Tuning a minibinder against a fimbrial adhesion domain

The target, a fimbrial-type adhesion domain-containing protein from Enterobacterales: MKLNKIMLAAVLSFGALSAAHAAPGGSGTVTFTGSIIDAPCSIAPGSDNQTKDLGQVSKTRLAQNGNTGFSMPVPFDIQLQDCDIATMKTVSVTFTGSPSAHDVTKLGLNGTAGGASIAIVNGSGPVDLGVATQPQTLVNGNNTLNFSAFLVGSGNAATPPVEGTFSSVATFMLDYV

The starting design, a 70-residue minibinder: SKYSIFEYEKDGETKYVKVPKSKVESEAGTFSEGILEYVFLFNKKSGESYIFIYDKETKESEEYKIKKVN

The predicted pose of the binder on its target:
């Protein structure tokens, strides 16, 4: 019946292992982002978030023919991947964004430039904001939706182009049928 | 035919381009031929038509004022 002090000092675990080894010469992180969607096609990386430079466009070019001139069109596309056309066989695209004060079917300019709009065209012709494109027939696998964008003058002789910088953001929505 | 024929001048030579009738009727549109991407545009104020040609390999663009051949 002696005391049992036992115990227990021997139970002190030094569980601190300070042997962490970072790689010599530096370390960093890689962040991966994306989404999983309920659609018959994937949207290729980069197609869901694009920046297109319309270039430096002379205001004299846009002022031609009573402020109806066009800039050089810049192509852009939406790449669809791994399409399965078992149930849905066509796609249409609707673009939305801030409409131009000169033509509500076109994108307006955000910035110091003015007296112009951004037009979009595809294989069927002009692509108006808020209006779905004509349906494009899909094939299994990869499909490409082709567009071009350009500046166009106001169309009003009293409203000439104003030099400056601009940006505009269009959101696209895909509808499958 | 499914095309309208247009002519333009390049380097002192007359050249021709076929534009699908659907693009002419829509007064605008894109179409492709191999690595070339075409944009047809019609200006209602001037009555003039334009073709823009983009080469996907070189990333160079050309612009021509075009005239319909009767």
């Amino acid at each position: 019946m002696k005391l049992n002090k036992i115990m227990l000092a021997a139970v002190l675990s030094f569980g601190a292992l300070s042997a962490a080894h970072a790689a010599p010469g530096g370390s960093g992180t890689v962040t991966f982002t994306g989404s999983i969607i309920d659609a018959p096609c994937s949207i290729a990386p980069g197609s869901d978030n694009q920046t297109k430079d319309l270039g430096q466009v002379s205001k004299t070019r846009l002022a031609q023919n009573g402020n109806t001139g066009f800039s050089m069109p810049v192509p852009f596309d939406i790449q669809l991947q791994d399409c399965d056309i078992a149930t849905m066989k066509t796609v249409s695209v609707t673009f939305t964004g801030s409409p131009s004060a000169h033509d509500v079917t076109k994108l307006g300019l955000n910035g110091t430039a003015g007296g112009a709009s951004i037009a979009i065209v595809n294989g069927s012709g002009p692509v108006d904001l808020g209006v779905a494109t004509q349906p494009q027939t899909l094939v299994n696998g990869n499909n490409t939706l082709n567009f071009s964008a350009f500046l166009v003058g106001s169309g009003n002789a009293a409203t000439p182009p104003v030099e400056g910088t601009f940006s505009s953001v269009a959101t696209f929505m895909l509808d499958y049928v | 035919s499914k095309y309208s024929i247009f002519e333009y001048e390049k380097d002192g030579e007359t050249k021709y381009v076929k534009v699908p009738k659907s693009k002419v009727e829509s007064e605008a549109g894109t179409f492709s031929e191999g690595i070339l991407e075409y944009v047809f545009l019609f200006n209602k104020k001037s009555g003039e038509s334009y073709i823009f040609i983009y080469d996907k390999e070189t990333k160079e663009s050309e612009e021509y004022k075009i005239k319909k051949v009767n």

The site lay across the target's strands and loops. One side ran from Arg61 through Asn65, Thr68, Phe70, Met72 and Pro73 to Pro75, and met the binder's fourth to sixth strands and a loop. The other, from Val121 to Pro126, met the binder's helix and third strand. All structures and outcomes here are computed predictions that no experiment has checked.

The first trial paired F42L with K45L. Binder Phe42 only grazed target Phe70, while Lys45, in a loop, rested against Asn65 and Thr68. The pair ranked about the same as the starting design and was dropped. Leu42 had no lasting contact, and Leu45 kept only Thr68, so the leucines appeared to add nothing to the interface.

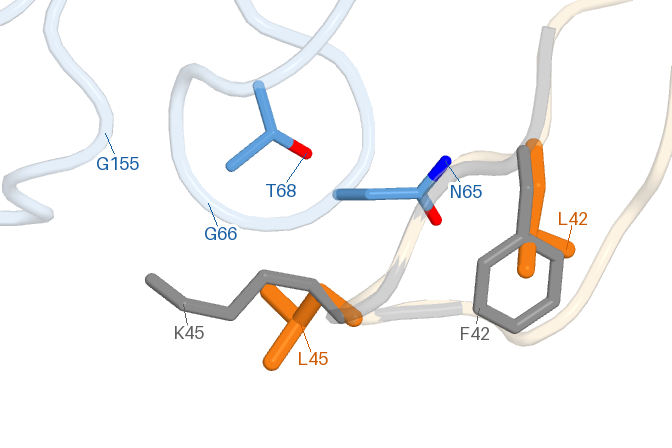
F42L and K45L near target Asn65 and Thr68, with old side chains in gray, new ones in orange and the target in blue. Here and below, any dashes link polar atoms that lie close in one sampled model; the discussion ignores those that don't recur across predictions.

Next came N43S and K45G. Binder Asn43, on the fourth strand, hydrogen bonded to both the backbone and side chain of target Thr68 and lay against Phe70; Lys45 touched Asn65 and Thr68. This design ranked far worse and could not be placed reliably on the target. Serine may be too short to make those bonds, or glycine may have loosened the loop.

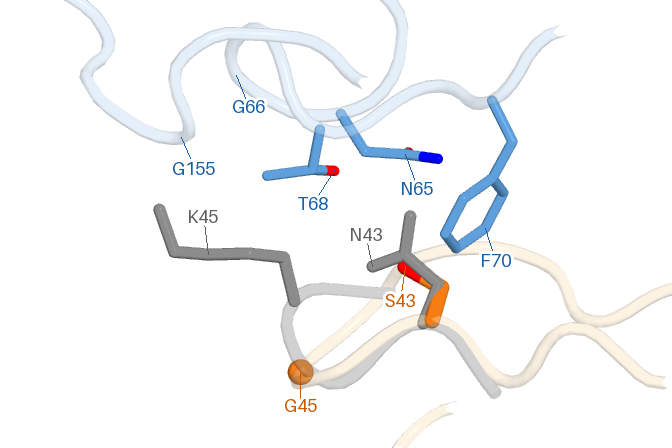
N43S and K45G with target Asn65, Thr68 and Phe70.

S26E changed a serine in the binder's helix that hydrogen bonded to the backbone of target Ser124. It was predicted to weaken binding, and its position on the target became uncertain. A serine hydroxyl can donate a hydrogen bond at close range, which the longer, negatively charged glutamate probably could not reproduce.

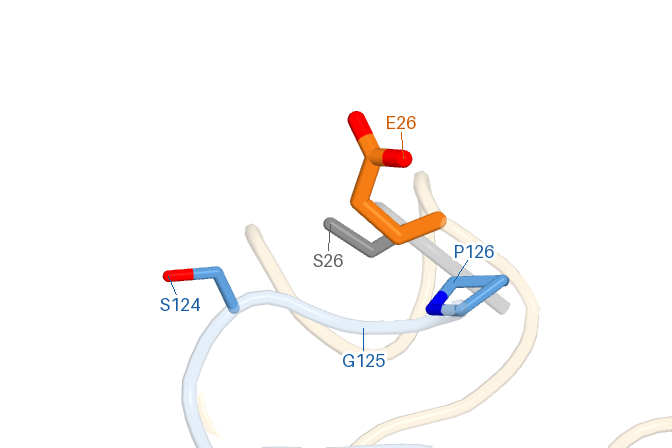
S26E beside target Ser124, Gly125 and Pro126.

The fourth trial combined A28H and S46D. Binder Ala28, on the third strand, sat against target Pro126, and loop residue Ser46 against Asn65. The ranking was far worse, with no dependable bound structure. Histidine may have crowded a space suited to a methyl group, though the new charge at 46 could also have been responsible.

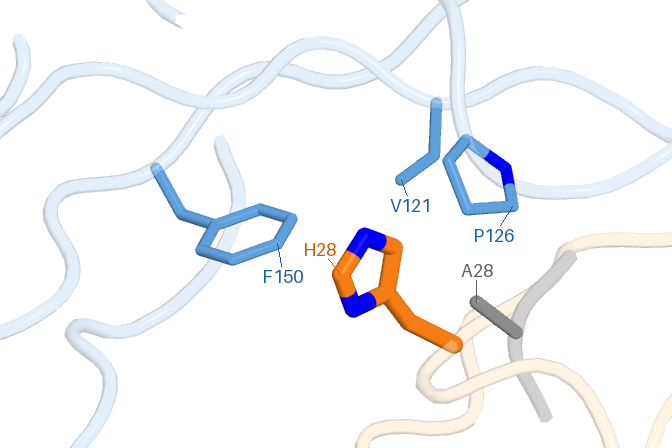
A28H with target Val121, Pro126 and Phe150.

G29S and V39I each made a binder strand residue slightly larger. Gly29 brushed target Asn122 and Gly125, and Val39 contacted Pro73. Together they were predicted to weaken binding sharply, and no clear binding arrangement emerged. One or both positions may have had little room to spare.

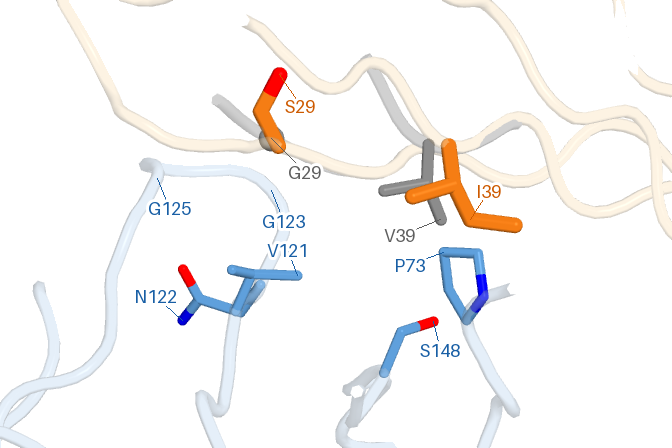
G29S and V39I among target Pro73, Asn122, Gly123 and Gly125.

K65L replaced a lysine on the binder's sixth strand that had no stable contact with the target. It ranked better and became the current lead. Leu65 made no stable contact either, so the interface did not explain the gain. Leucine might have suited the binder's own fold.

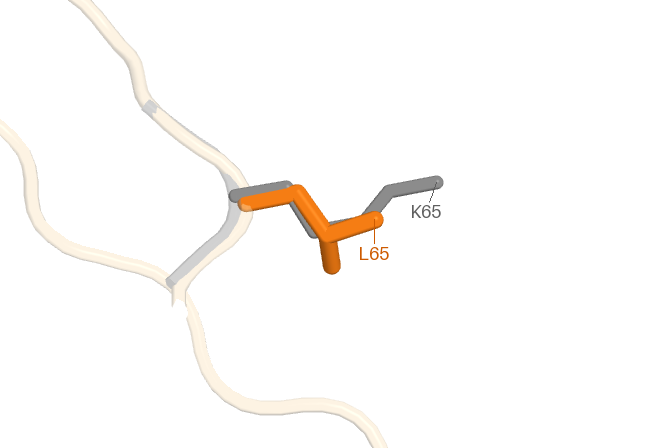
K65L, with no target residue close enough to be drawn.

On that background, the seventh trial introduced L41F and K45Y. Binder Leu41 nestled against target Phe70 and Phe150, and Lys45 now touched only Thr68. The design ranked far worse than the current lead, and its placement was doubtful. A rigid ring might not fit where leucine met the two phenylalanines, but the tyrosine could have contributed too.

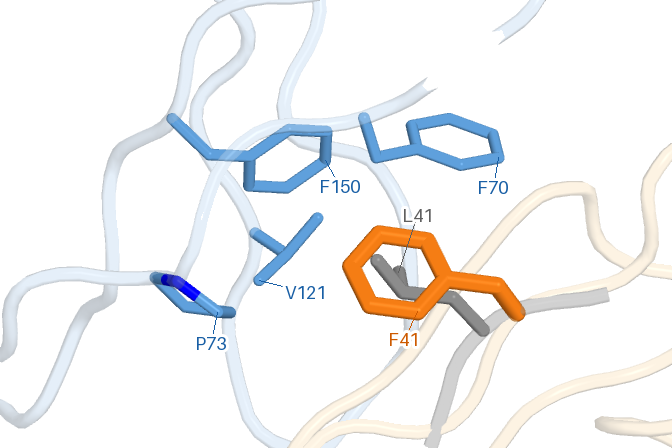
L41F with target Phe70, Pro73, Val121 and Phe150.

E63R reversed a charge on the binder's sixth strand, where Glu63 formed a salt bridge with target Arg61 and leaned on Met72. Predicted binding weakened greatly, leaving no trustworthy model of the complex. The likely cause was that an attraction to Arg61 had been exchanged for repulsion between two positive side chains.

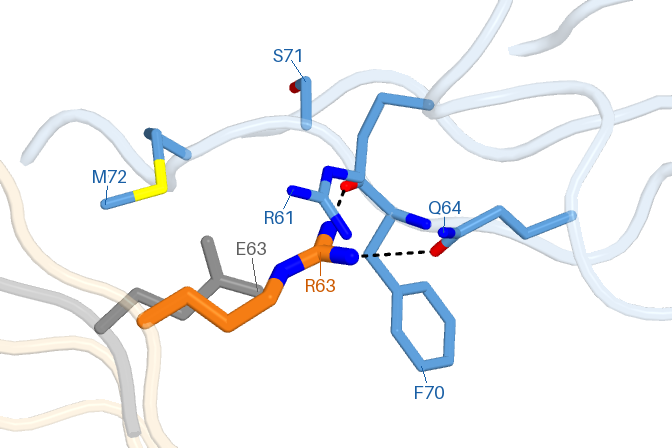
E63R with target Arg61, Phe70 and Met72.

Y54H altered the tyrosine on the binder's fifth strand that lay against target Pro75. The ranking was essentially unchanged, and the current lead stayed. His54 still contacted Pro75, suggesting that a smaller flat ring could cover the proline about as well.

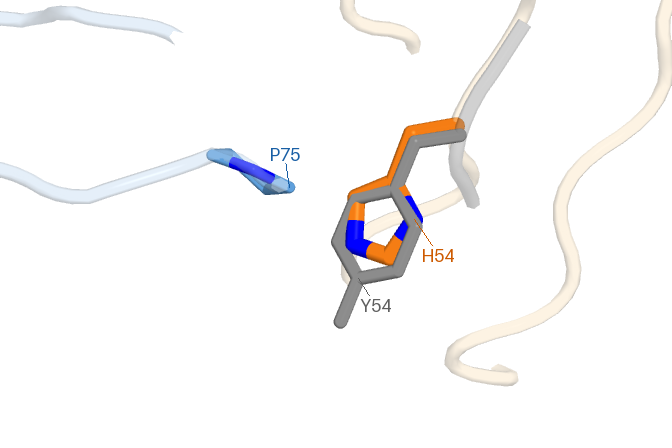
Y54H beside target Pro75.

The tenth trial joined G29K to L41F. Binder Gly29 lay lightly against target Asn122 and Gly125, and Leu41 against Phe70 and Phe150. It ranked far worse, without a convincing placement. Both positions had now been enlarged twice with the same result, which hinted at tight spaces, although neither had been changed alone.

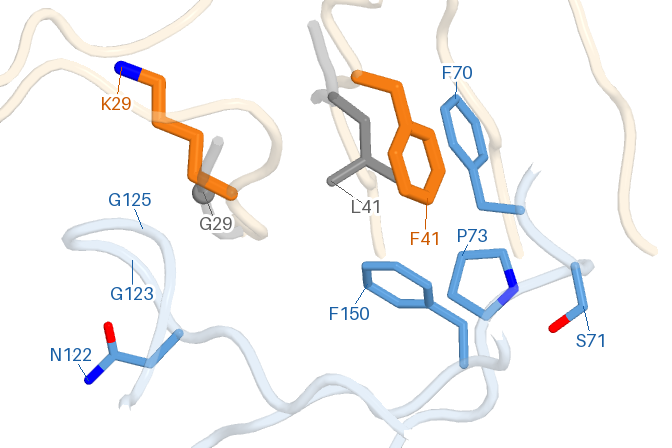
G29K and L41F with target Phe70, Asn122, Gly125 and Phe150.

K45L then returned by itself, replacing the binder lysine that touched target Thr68. It ranked worse than the current lead. Leu45 still touched Thr68, so the contacts offered no explanation, though lysine may be more comfortable beside this polar loop. The neutral result in the first trial had come with F42L and without K65L, so the effect may depend on context.

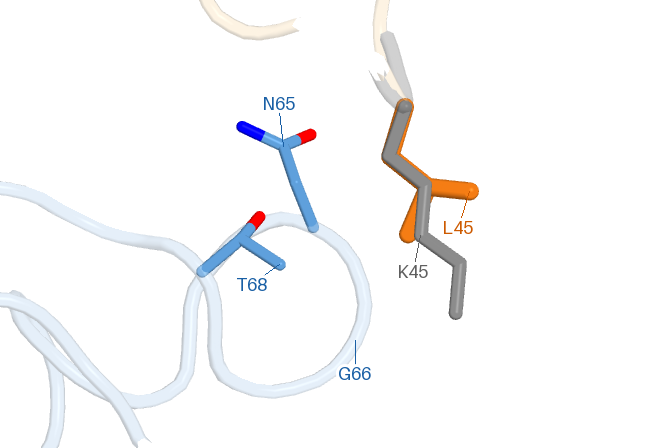
K45L near target Asn65, Gly66 and Thr68.

F42Y and F52Y each added a hydroxyl to a binder ring. Phe42 skimmed target Phe70, while Phe52, on the fifth strand, covered Met72 and Pro73. The pair was predicted to strengthen binding and was carried forward with K65L. Both tyrosines kept the old contacts and gained no hydrogen bond to the target. Hydroxyls may have suited partly exposed ring edges, but the contacts showed neither why the pair helped nor which mutation mattered.

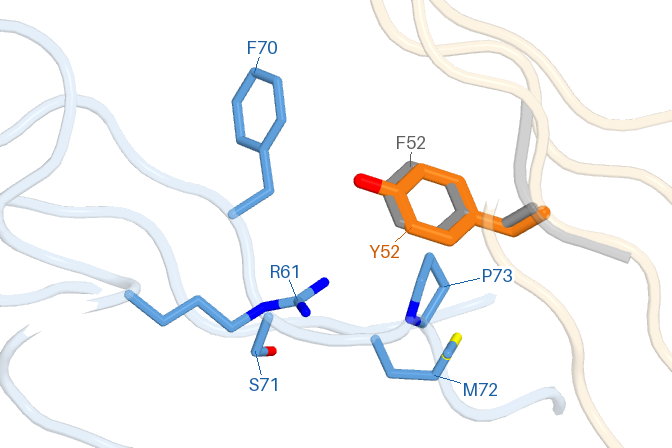
F52Y with target Arg61, Met72 and Pro73.

The thirteenth trial made K23I and K56R. In the binder's helix, Lys23 lay against target Gly123 and hydrogen bonded to its backbone; Lys56, in a loop, had no persistent contact. This design ranked better and took over as the current lead. Ile23 stayed against Gly123 without the hydrogen bond, and Arg56 formed a salt bridge with target Asp77. Binder Thr30 also gained contact with Phe147 and lost side-chain hydrogen bonds to the backbone of Asn122 and Gly123, while keeping its main-chain bond to Asn122. The salt bridge was a plausible source of the gain, since arginine's broad charged tip pairs well with a carboxylate, but neither mutation was tested separately.

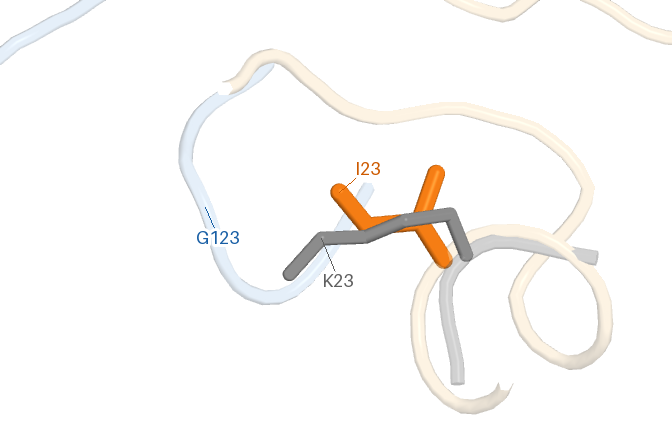
K23I beside target Gly123.

E62R reversed the charge of a residue on the binder's sixth strand that made only glancing contact with target Met72. It ranked level with the current lead and was not kept. Arg62 touched Met72 just as lightly. Unlike its neighbor Glu63, Glu62 had no salt bridge with the target to lose, which probably explained the tolerance.

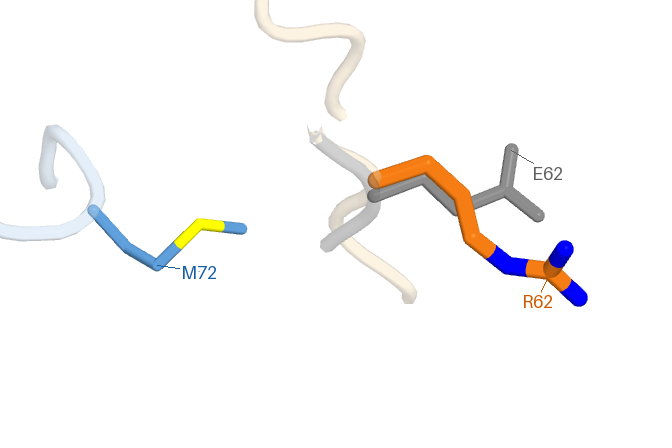
E62R beside target Met72.

N43F and E63M put nonpolar side chains at two polar binder positions. Asn43 had hydrogen bonded to target Thr68 and touched Phe70, while Glu63 had paired with Arg61 and touched Met72. The result ranked far worse, and the model could not settle on a bound position. Neither new side chain could supply the original polar interactions, and either loss might have been enough.

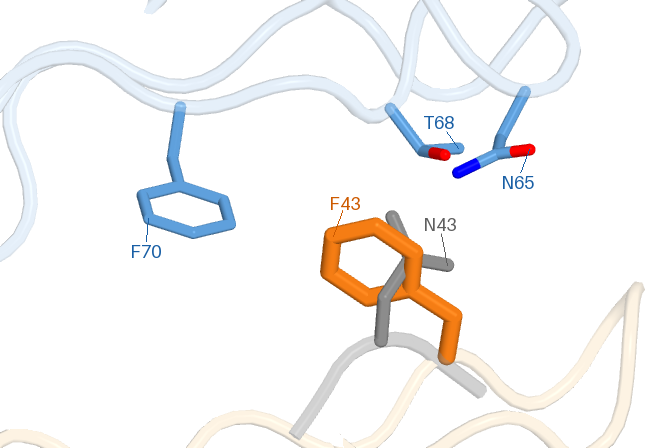
N43F with target Asn65, Thr68 and Phe70.

Y52R exchanged the binder ring that covered target Met72 and Pro73 for a flexible, charged side chain. It was predicted to weaken binding substantially. Arg52 nevertheless kept both contacts and added a hydrogen bond to the backbone of Pro73. Elsewhere, binder Leu41 picked up Pro73, while Thr30 lost Phe147 and Ser46 lost Asn65. Phenylalanine and tyrosine probably matched this nonpolar surface better, and the extra hydrogen bond may not have repaid the cost of putting a charge there.

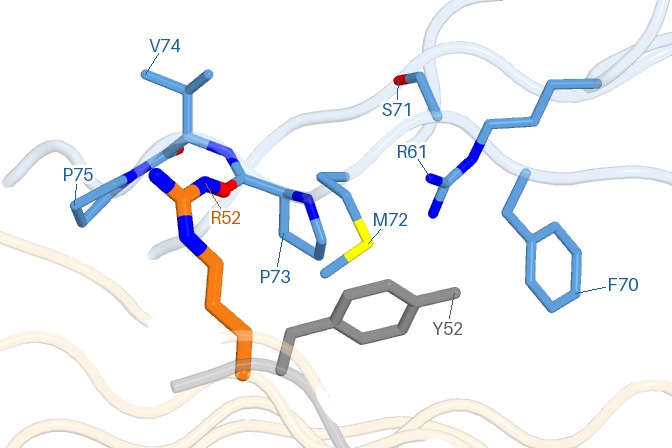
Y52R with target Arg61, Met72, Pro73 and Pro75.

The best design was therefore the one from the thirteenth trial, carrying K23I, F42Y, F52Y, K56R and K65L. It ranked far better than the start, and its interface was predicted with confidence.

Its sequence: SKYSIFEYEKDGETKYVKVPKSIVESEAGTFSEGILEYVFLYNKKSGESYIYIYDRETKESEEYLIKKVN

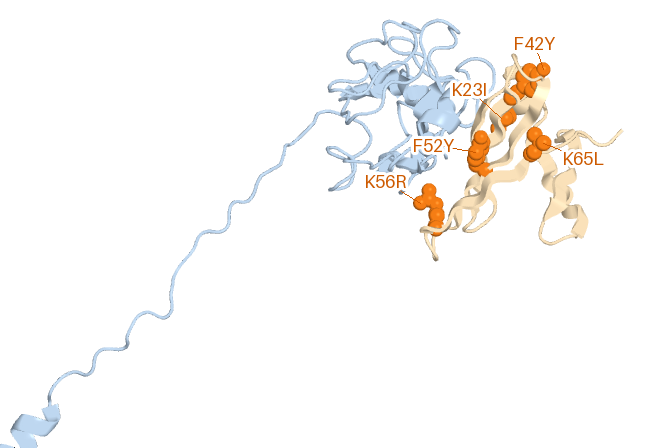
The final complex, with the target in pale blue, the binder in pale orange and side chains that differ from the start as orange spheres.

For this target, the predictions favor a nonpolar center with well-matched polar contacts around it. Target Phe70, Met72, Pro73 and Phe150 were covered by binder Val39, Leu41, Tyr50 and an aromatic ring at 52, where arginine did poorly. At 54, either tyrosine or histidine served against Pro75. Around that center, the favored binder residues were Glu63 opposite Arg61, Asn43 bonding to Thr68, and lysine over leucine at 45. Arg56 opposite Asp77, Ile23 against Gly123 and Tyr42 all arrived in favorable pairs, while Leu65 helped from outside the interface.

Along the target's Val121 to Pro126 stretch, the predictions favor keeping the binder's small residues: Ser26 for its hydrogen bond, Ala28 and Gly29 for a close approach, and Thr30 for its backbone pairing with Asn122. They argue most directly against arginine at 52 or 63 and glutamate at 26. Extra bulk at 28, 29, 39 or 41 and the loss of Asn43 also look best avoided, though that evidence came only from paired mutations.